Researcher: The target is a DUF59 domain-containing protein from Phycisphaerales, possibly just one domain of it, and the binder is a nanobody.

Target sequence: MEVSTVRLRALSGAPLKDPKVRAMVVATAEAIAERTGVTLAGVHAEDHAVTVTLPLDKLACLGFLAELRRLTNAWYAGKHHGLSLWGDEPDVWDAG

Starting nanobody: EVQLVESGGGLVQAGGSLRLSCVASGIPISFQIMAWYRQPPGNERDWVATIVKSKVDYADSVKGRFTVSRDNAKNTLYLQMNSLEPEDTATYYCWDPDNRIWGQGTLVTVSS

Computed backbone of the complex, before any changes:
Amino acid sequence: MEVSTVRLRALSGAPLKDPKVRAMVVATAEAIAERTGVTLAGVHAEDHAVTVTLPLDKLACLGFLAELRRLTNAWYAGKHHGLSLWGDEPDVWDAG
Amino acid sequence: EVQLVESGGGLVQAGGSLRLSCVASGIPISFQIMAWYRQPPGNERDWVATIVKSKVDYADSVKGRFTVSRDNAKNTLYLQMNSLEPEDTATYYCWDPDNRIWGQGTLVTVSS
């Protein structure tokens, strides 16, 4: 079974320092996992990043992350007048 | 196919209350992530609130006056609106970002 870890970094600053932002991001990861039937092996929120570990290959894990990015950006942009929560490129690595 | 149908809009006096409903139908549907938006006459849609599982976040303009809840057994999202003001006059839409589907909207008019 392949396990991969992916990470999104904030576009700027430390927005996940806000407990509401952190809670919304973590809850979104949990909701995606439940809807898709994927085991969420780990989710870790830092002040400026979120890291997710899934029992999926790298490509599938990046697909999960793309949904997390899209959904949390949509919420954040609504609240912050079009601003994005996340920066450019995710990190991905095996968690073998 | 997923459809969202809002209801409960109408005319209400300032200071009054109104509860909107958004009924979801279709398969599969994720009701864990939903949002309310509103469009005042002649203006763009404004974000009102987002619910993710049990977490809800509100626009500052409605915080403390509006409450989002849902009944998963009925596939229904609610927006309880209290202490309504004329500035709350708008067409209210529910939004399913997973399926990228808007409801048709329900009009709320608050008279002074």
């Amino acid at each position: 079974m392949e396990v991969s870890t992916v990470r999104l970094r904030a576009l700027s600053g430390a927005p996940l320092k806000d407990p509401k932002v952190r809670a919304m991001v973590v809850a979104t990861a949990e909701a995606i996992a439940e809807r898709t039937g994927v085991t969420l092996a780990g989710v870790h929120a830092e002040d400026h990043a979120v890291t997710v570990t899934l029992p999926l290959d790298k490509l599938a894990c990046l697909g999960f992350l793309a949904e997390l990015r899209r959904l949390t950006n949509a919420w954040y942009a609504g609240k912050h007048h079009g601003l994005s929560l996340w920066g450019d490129e995710p990190d991905v690595w095996d968690a073998g | 196919e997923v459809q969202l149908v809002e209801s409960g809009g109408g005319l209400v006096q300032a200071g009054g209350s109104l509860r909107l409903s958004c009924v979801a139908s279709g398969i599969p549907i994720s009701f864990q992530i939903m949002a309310w938006y509103r469009q005042p006459p002649g203006n763009e849609r404004d974000w009102v609130a987002t619910i993710v599982k049990s977490k809800v976040d509100y626009a500052d303009s409605v915080k403390g006056r509006f409450t989002v809840s849902r009944d998963n057994a009925k596939n229904t999202l609610y927006l309880q609106m209290n202490s309504l003001e004329p500035e709350d006059t708008a067409t209210y839409y529910c939004w399913d970002p997973d399926n990228r589907i808007w409801g048709q909207g329900t009009l709320v008019t608050v008279s002074s």

Where is the site?

Modeller: It spans two helical stretches of the target, Lys20 to Arg35 and Arg70 to Lys79. Nonpolar residues such as Met24, Leu71 and Trp75 lie among charged ones. Nanobody numbering is sequential along the chain. Every structure and outcome here is computed, not measured.

Researcher: The first candidate changes the nanobody's Asp57 to His and Pro97 to His. In CDR2, Asp57 touches the target's Lys20 and Met24, hydrogen-bonds to Trp75 and forms a salt bridge with Lys79. In CDR3, Pro97 rests on Leu71, its backbone bonded to Arg70.

Modeller: The modelled interface deteriorates sharply, and the nanobody cannot be placed reliably. Losing the negative charge or proline's rigidity could be responsible.

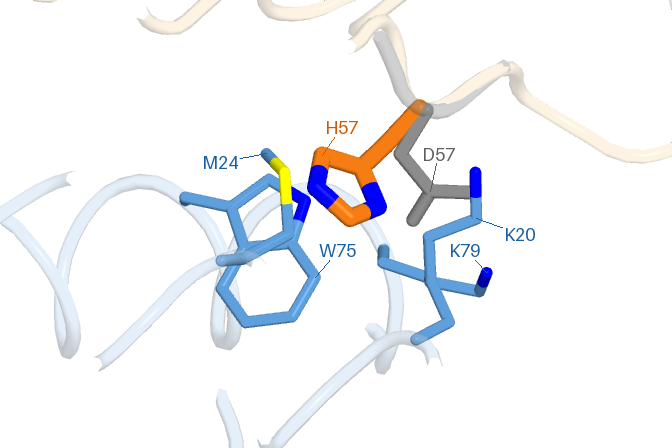
Asp57 to His, overlaid on the earlier pose near Lys20, Met24, Trp75 and Lys79, with old side chains gray, new ones orange and target residues blue. These views use one predicted model apiece and draw its polar contacts as dashes; the discussion ignores those that don't recur across predictions.

Researcher: What about Thr50 to Asn with Val56 to Phe, both in CDR2? Thr50 lies against the target's Met24 and Trp75, and the backbone of Val56 bonds to Lys20.

Modeller: The modelled interface deteriorates greatly. Asn50 keeps only Trp75, Phe56 merely grazes Lys20, and the nanobody's Asp57 loses some packing. Threonine's methyl group may suit this nonpolar patch better than an amide.

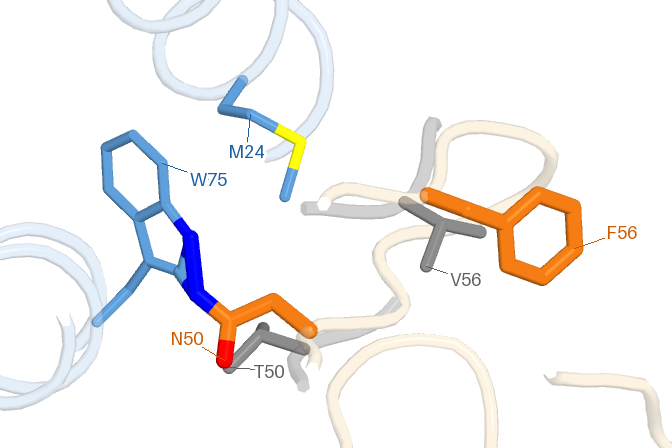
Thr50 to Asn and Val56 to Phe, with target Met24 and Trp75.

Researcher: And Thr50 to Phe with Lys53 to Asn? Lys53, also in CDR2, touches the target's Ala31 and forms salt bridges with Glu30 and Glu34.

Modeller: Here the modelled interface deteriorates. Phe50 meets Ala74 and Trp75 but leaves Met24, while Asn53 retains only Ala31. A short, neutral side chain cannot replace those salt bridges, which probably contributes.

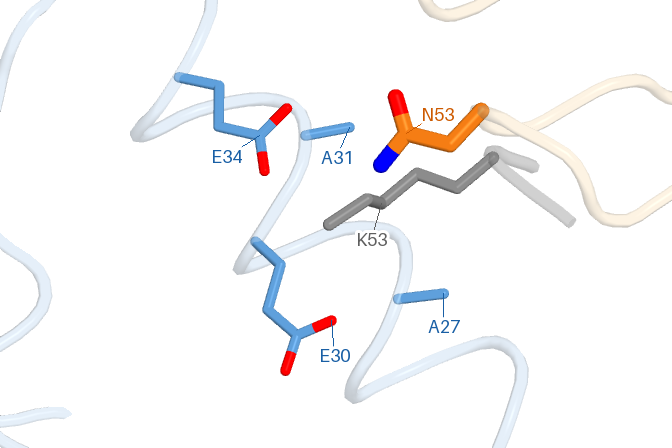
Lys53 to Asn, with target Ala27, Glu30, Ala31 and Glu34.

Researcher: Suppose Ile33 to Val accompanies Thr50 to Tyr. Ile33, in CDR1, sits against the target's Ala31 and Leu71.

Modeller: A large deterioration of the modelled interface follows. Val33 only skims Thr28 and Leu71. Tyr50 keeps Met24 and Trp75 and bonds to the Leu71 backbone, but the nanobody's framework Trp47 loses Trp75. Valine may be too short, and the ring may displace its neighbours.

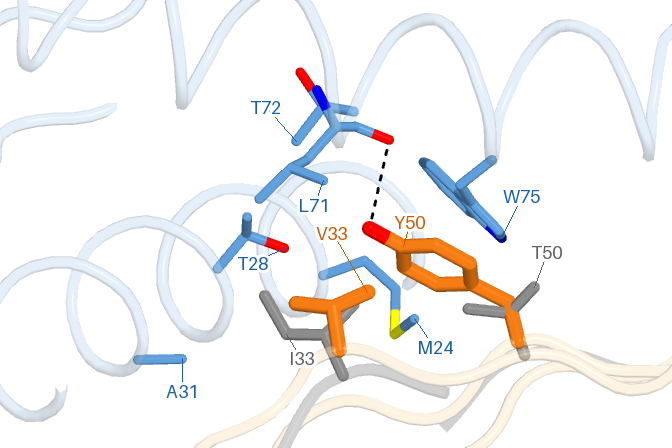
Thr50 to Tyr and Ile33 to Val, with target Met24, Thr28, Ala31, Leu71 and Trp75.

Researcher: How about Gln32 to Lys and Lys55 to Arg? Gln32, in CDR1, touches the target's Ala31 and hydrogen-bonds to Glu34. Lys55, in CDR2, just brushes Met24 and Ala27.

Modeller: The modelled interface deteriorates markedly. Arg55 settles against Met24, but Lys32 finds no lasting partner, perhaps because the target's Arg35 repels it.

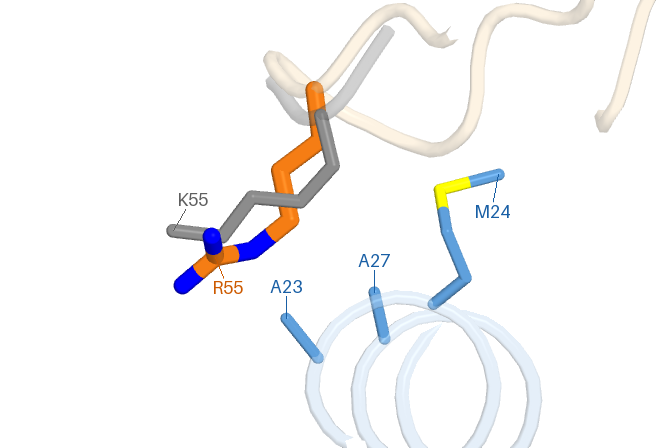
Lys55 to Arg, with target Ala23, Met24 and Ala27.

Researcher: Take Val56 to Thr with Asp98 to Asn. Val56 has its backbone bond to Lys20. Asp98, in CDR3, forms a salt bridge with the target's Arg35 but lies near negative Glu67.

Modeller: The modelled interface improves, and this becomes the running best. Thr56 keeps the backbone bond and Asn98 hydrogen-bonds to Arg35. The nanobody's Gln32 now bonds to Arg35 and the Ala31 backbone, though Lys53 loses Ala31 and Glu34. Relieving repulsion from Glu67 may help, but neither substitution is isolated.

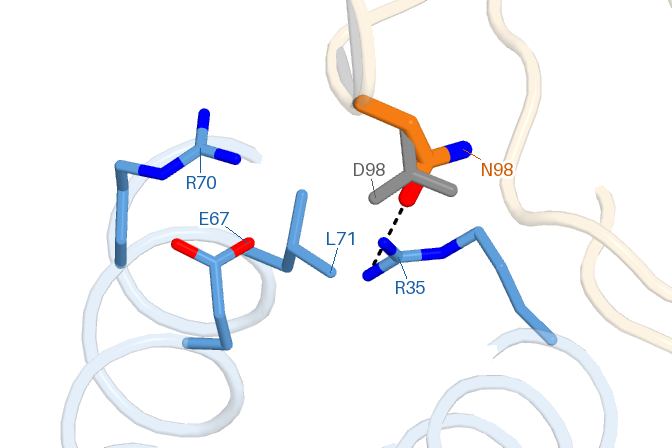
Asp98 to Asn, with target Arg35, Glu67, Arg70 and Leu71.

Researcher: With Thr56 and Asn98 carried forward, what do Asp57 to Tyr and Pro97 to Ser do? The old residues still bond to Trp75 and Lys79, and to Arg70, respectively.

Modeller: The modelled interface deteriorates severely, leaving no dependable placement. Tyrosine removes the charge and serine probably loosens the loop, so either could matter.

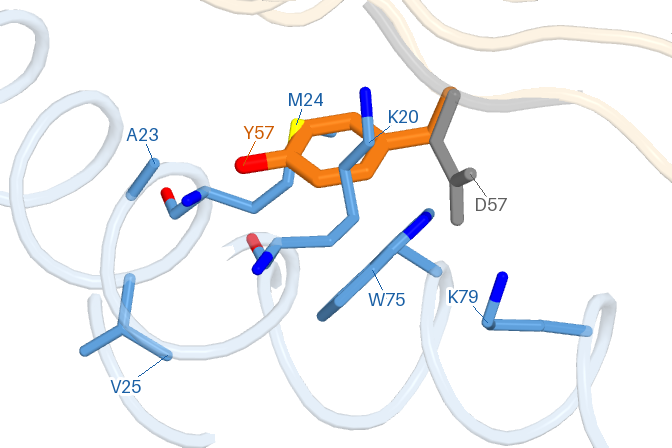
Asp57 to Tyr, overlaid on the earlier pose near target Lys20, Met24, Trp75 and Lys79.

Researcher: What of Lys53 to Tyr, with Asn98 back to Asp? Lys53 pairs with the target's Glu30, and Asn98 bonds to Arg35.

Modeller: The result is a steep deterioration of the modelled interface, with the binding position unresolved. The starting design accommodates Asp98, so I suspect the uncharged ring at 53 more.

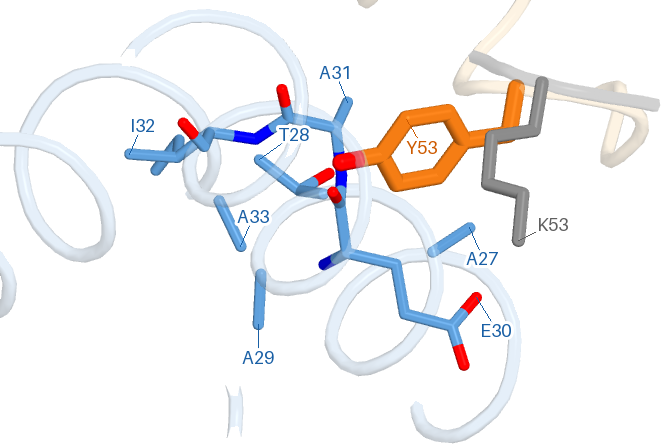
Lys53 to Tyr, overlaid on the earlier pose near target Ala27, Glu30 and Ala31.

Researcher: Consider Lys53 to Leu and Pro97 to Val, at the contacts with Glu30 and with Arg70 and Leu71.

Modeller: The modelled interface deteriorates drastically, and no trustworthy arrangement emerges. Leucine cannot form a salt bridge, and valine, though nonpolar, lacks proline's backbone constraint. Their effects cannot be separated.

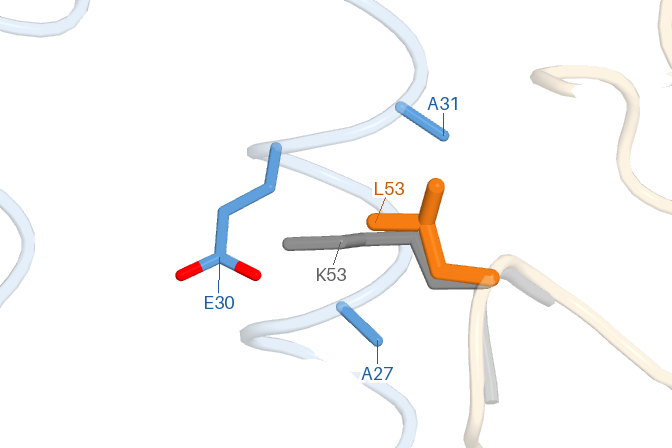
Lys53 to Leu, overlaid on the earlier pose near target Ala27, Glu30 and Ala31.

Researcher: And Gln32 to Leu with Arg100 to Glu? Gln32 bonds to the target's Ala31 and Arg35. Arg100, in CDR3, lies against the similarly charged Arg70.

Modeller: The modelled interface is essentially unchanged, so the running best stays. Glu100 forms a salt bridge with Arg70, and Lys53 regains Glu34. However, Leu32 hardly reaches Arg35, and Asn98 loses its bond there. Gains and losses may cancel.

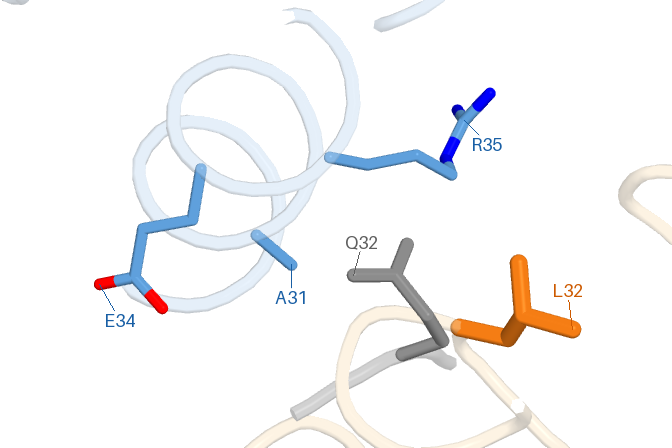
Gln32 to Leu, with target Ala31, Glu34 and Arg35.

Researcher: What if Gln32 to Leu comes with Asn98 to Ile? Both old residues hydrogen-bond to the target's Arg35.

Modeller: That pairing makes the modelled interface deteriorate. Leu32 contacts Ala31, Glu34 and Arg35, while Ile98 contacts Arg35 and Leu71 and bonds to Arg70 through its backbone. Neither side chain can hydrogen-bond to Arg35, and the added packing apparently does not compensate.

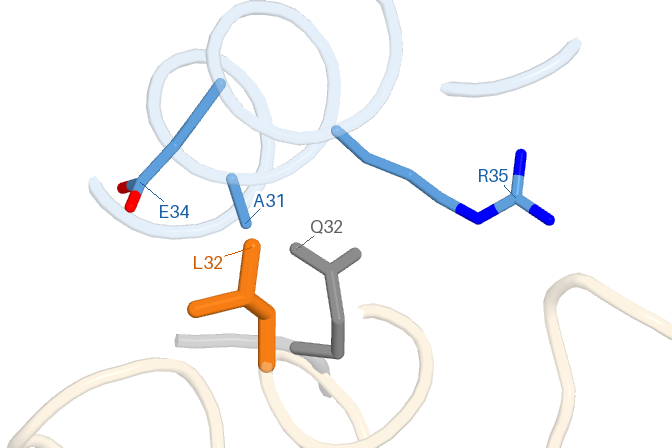
Gln32 to Leu, with target Ala31, Glu34 and Arg35.

Researcher: How do Thr50 to Leu and Lys53 to Met fare? Thr50 touches Met24 and Trp75, and Lys53 pairs with Glu30.

Modeller: The modelled interface deteriorates heavily, and the docking becomes uncertain. Methionine has roughly lysine's reach without its charge, suggesting length alone is insufficient, although Leu50 could also crowd its patch.

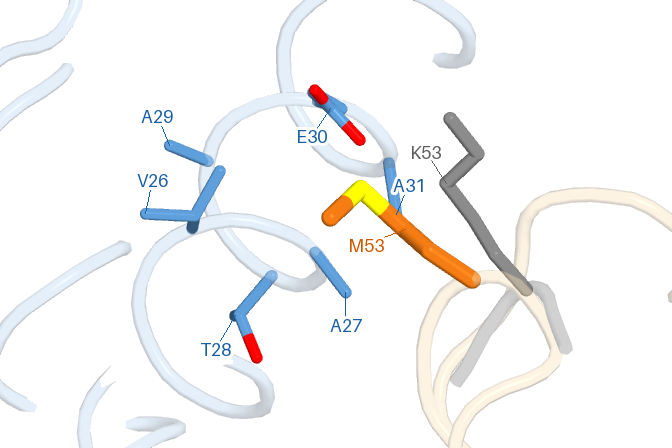
Lys53 to Met, overlaid on the earlier pose near target Ala27, Glu30 and Ala31.

Researcher: Take Ile33 to Ser and Arg100 to Tyr. The old residues touch the target's Leu71 and Arg70, respectively.

Modeller: There is a major deterioration of the modelled interface, with no credible placement. Small, polar serine probably leaves Leu71 poorly covered, though Tyr100 may share responsibility.

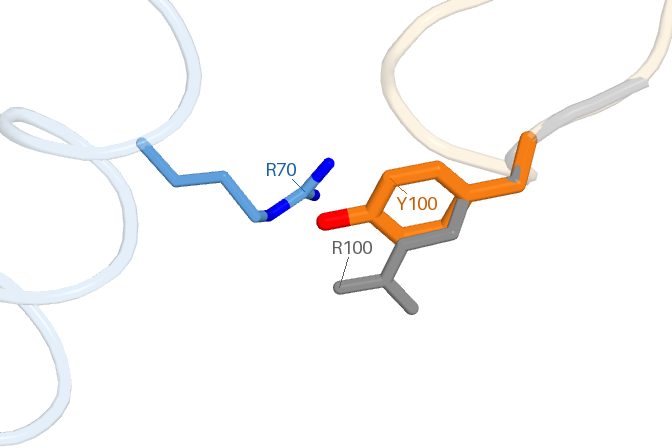
Arg100 to Tyr, overlaid on the earlier pose near target Arg70.

Researcher: What about Thr56 back to Val, with Asp57 to Phe? Thr56 bonds to Lys20, and Asp57 to Trp75 and Lys79.

Modeller: The modelled interface deteriorates sharply, without a settled pose. Val56 is tolerated in the starting design, which points toward Phe57, a side chain unable to make either of aspartate's polar bonds.

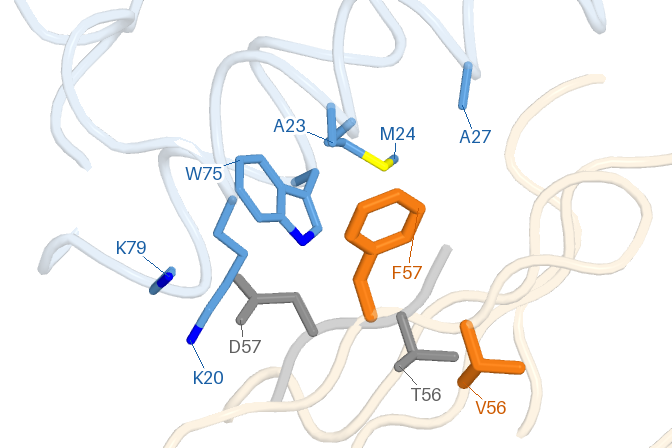
Asp57 to Phe and Thr56 to Val, with target Lys20, Met24, Trp75 and Lys79.

Researcher: And Gln32 to Ala with Thr56 to Trp? These positions bond to Ala31 and Arg35, and to Lys20.

Modeller: The modelled interface deteriorates greatly. Trp56 preserves the backbone bond and Lys53 recovers Glu34, but Ala32 holds no persistent contact. Losing glutamine's reach may matter, as may tryptophan's bulk.

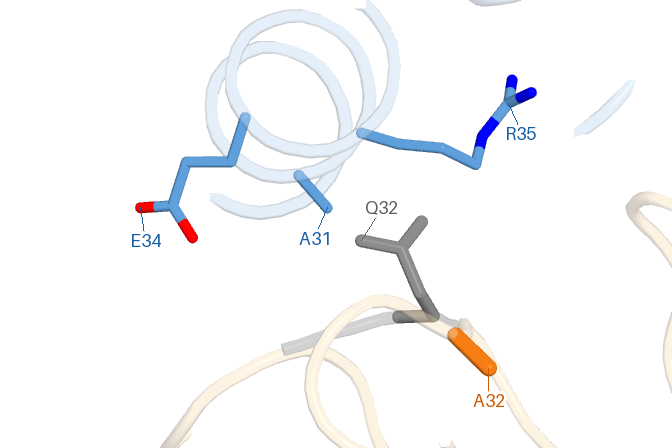
Gln32 to Ala, with target Ala31, Glu34 and Arg35.

Researcher: Consider Ile33 to Met with Lys53 to Arg. In the running best, Ile33 touches just the target's Leu71, and Lys53 just Glu30.

Modeller: With these, the modelled interface improves, giving a new running best. Met33 reaches Thr28, Leu71 and Trp75. Arg53 lies along Ala27 and Ala31 and forms salt bridges with both Glu30 and Glu34, although Asn98 loses its Arg35 bond. Both substitutions plausibly help by extending reach while preserving chemistry.

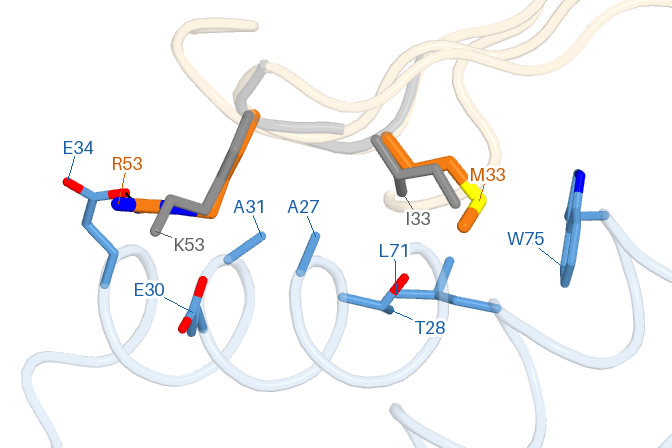
Lys53 to Arg and Ile33 to Met, with target Thr28, Glu30, Glu34, Leu71 and Trp75.

Researcher: Keeping Met33 and Arg53, what do Asp57 to Asn and Arg100 to Asn do? Asp57 still bonds to Trp75 and Lys79, and Arg100 touches Arg70.

Modeller: The modelled interface deteriorates severely, and the nanobody has no reliable position. Asparagine nearly matches aspartate's shape, suggesting the charge at 57 matters, though Asn100 clouds that inference.

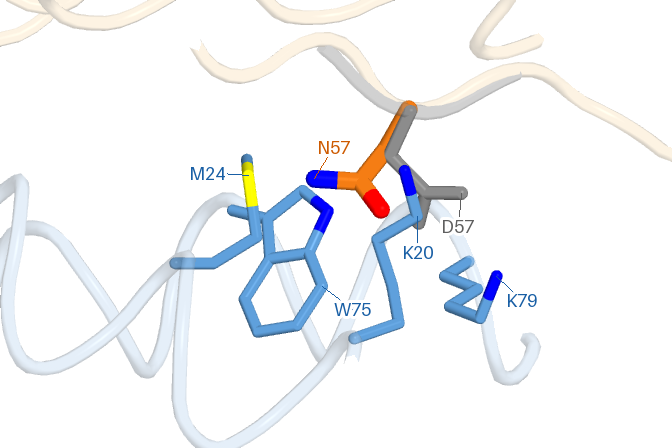
Asp57 to Asn, overlaid on the earlier pose near target Lys20, Met24, Trp75 and Lys79.

Researcher: Which design is best overall?

Modeller: The one carrying Met33, Arg53, Thr56 and Asn98. Its modelled interface improves greatly on the start and is confidently predicted.

Final nanobody: EVQLVESGGGLVQAGGSLRLSCVASGIPISFQMMAWYRQPPGNERDWVATIVRSKTDYADSVKGRFTVSRDNAKNTLYLQMNSLEPEDTATYYCWDPNNRIWGQGTLVTVSS

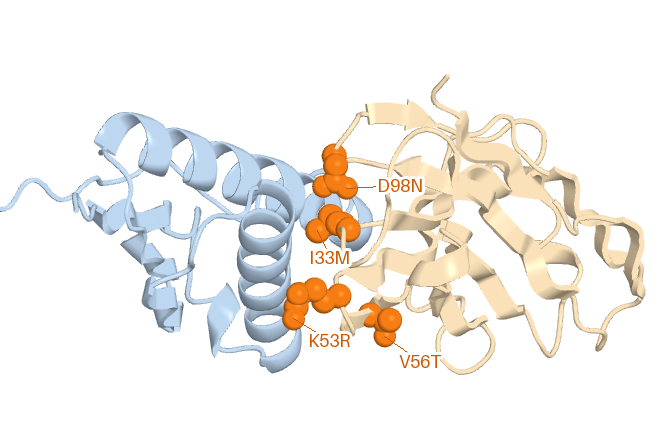
The whole final complex, with the target pale blue, the nanobody pale orange and side chains that differ from the start as orange spheres.

Researcher: What does this target want from a binder?

Modeller: Substitutions come in pairs, so individual preferences are inferences. The predictions favor a nonpolar core on the target's Met24, Thr28, Leu71 and Trp75, supplied by long, flexible Met33, compact Thr50 and Val52, and framework Trp47. Around it, they favor Arg53 facing Glu30 and Glu34, Asp57 facing Trp75 and Lys79, and Gln32 hydrogen-bonding to Ala31 and Arg35. Thr56 and Pro97 provide backbone bonds to Lys20 and Arg70. Neutral Asn98 is carried along, though it keeps no clear contact in the final model.

The predictions disfavor removing the charge at 53 or 57, shortening 33, enlarging 50, putting a ring at 56, replacing Pro97, or leaving Arg35 without a polar partner.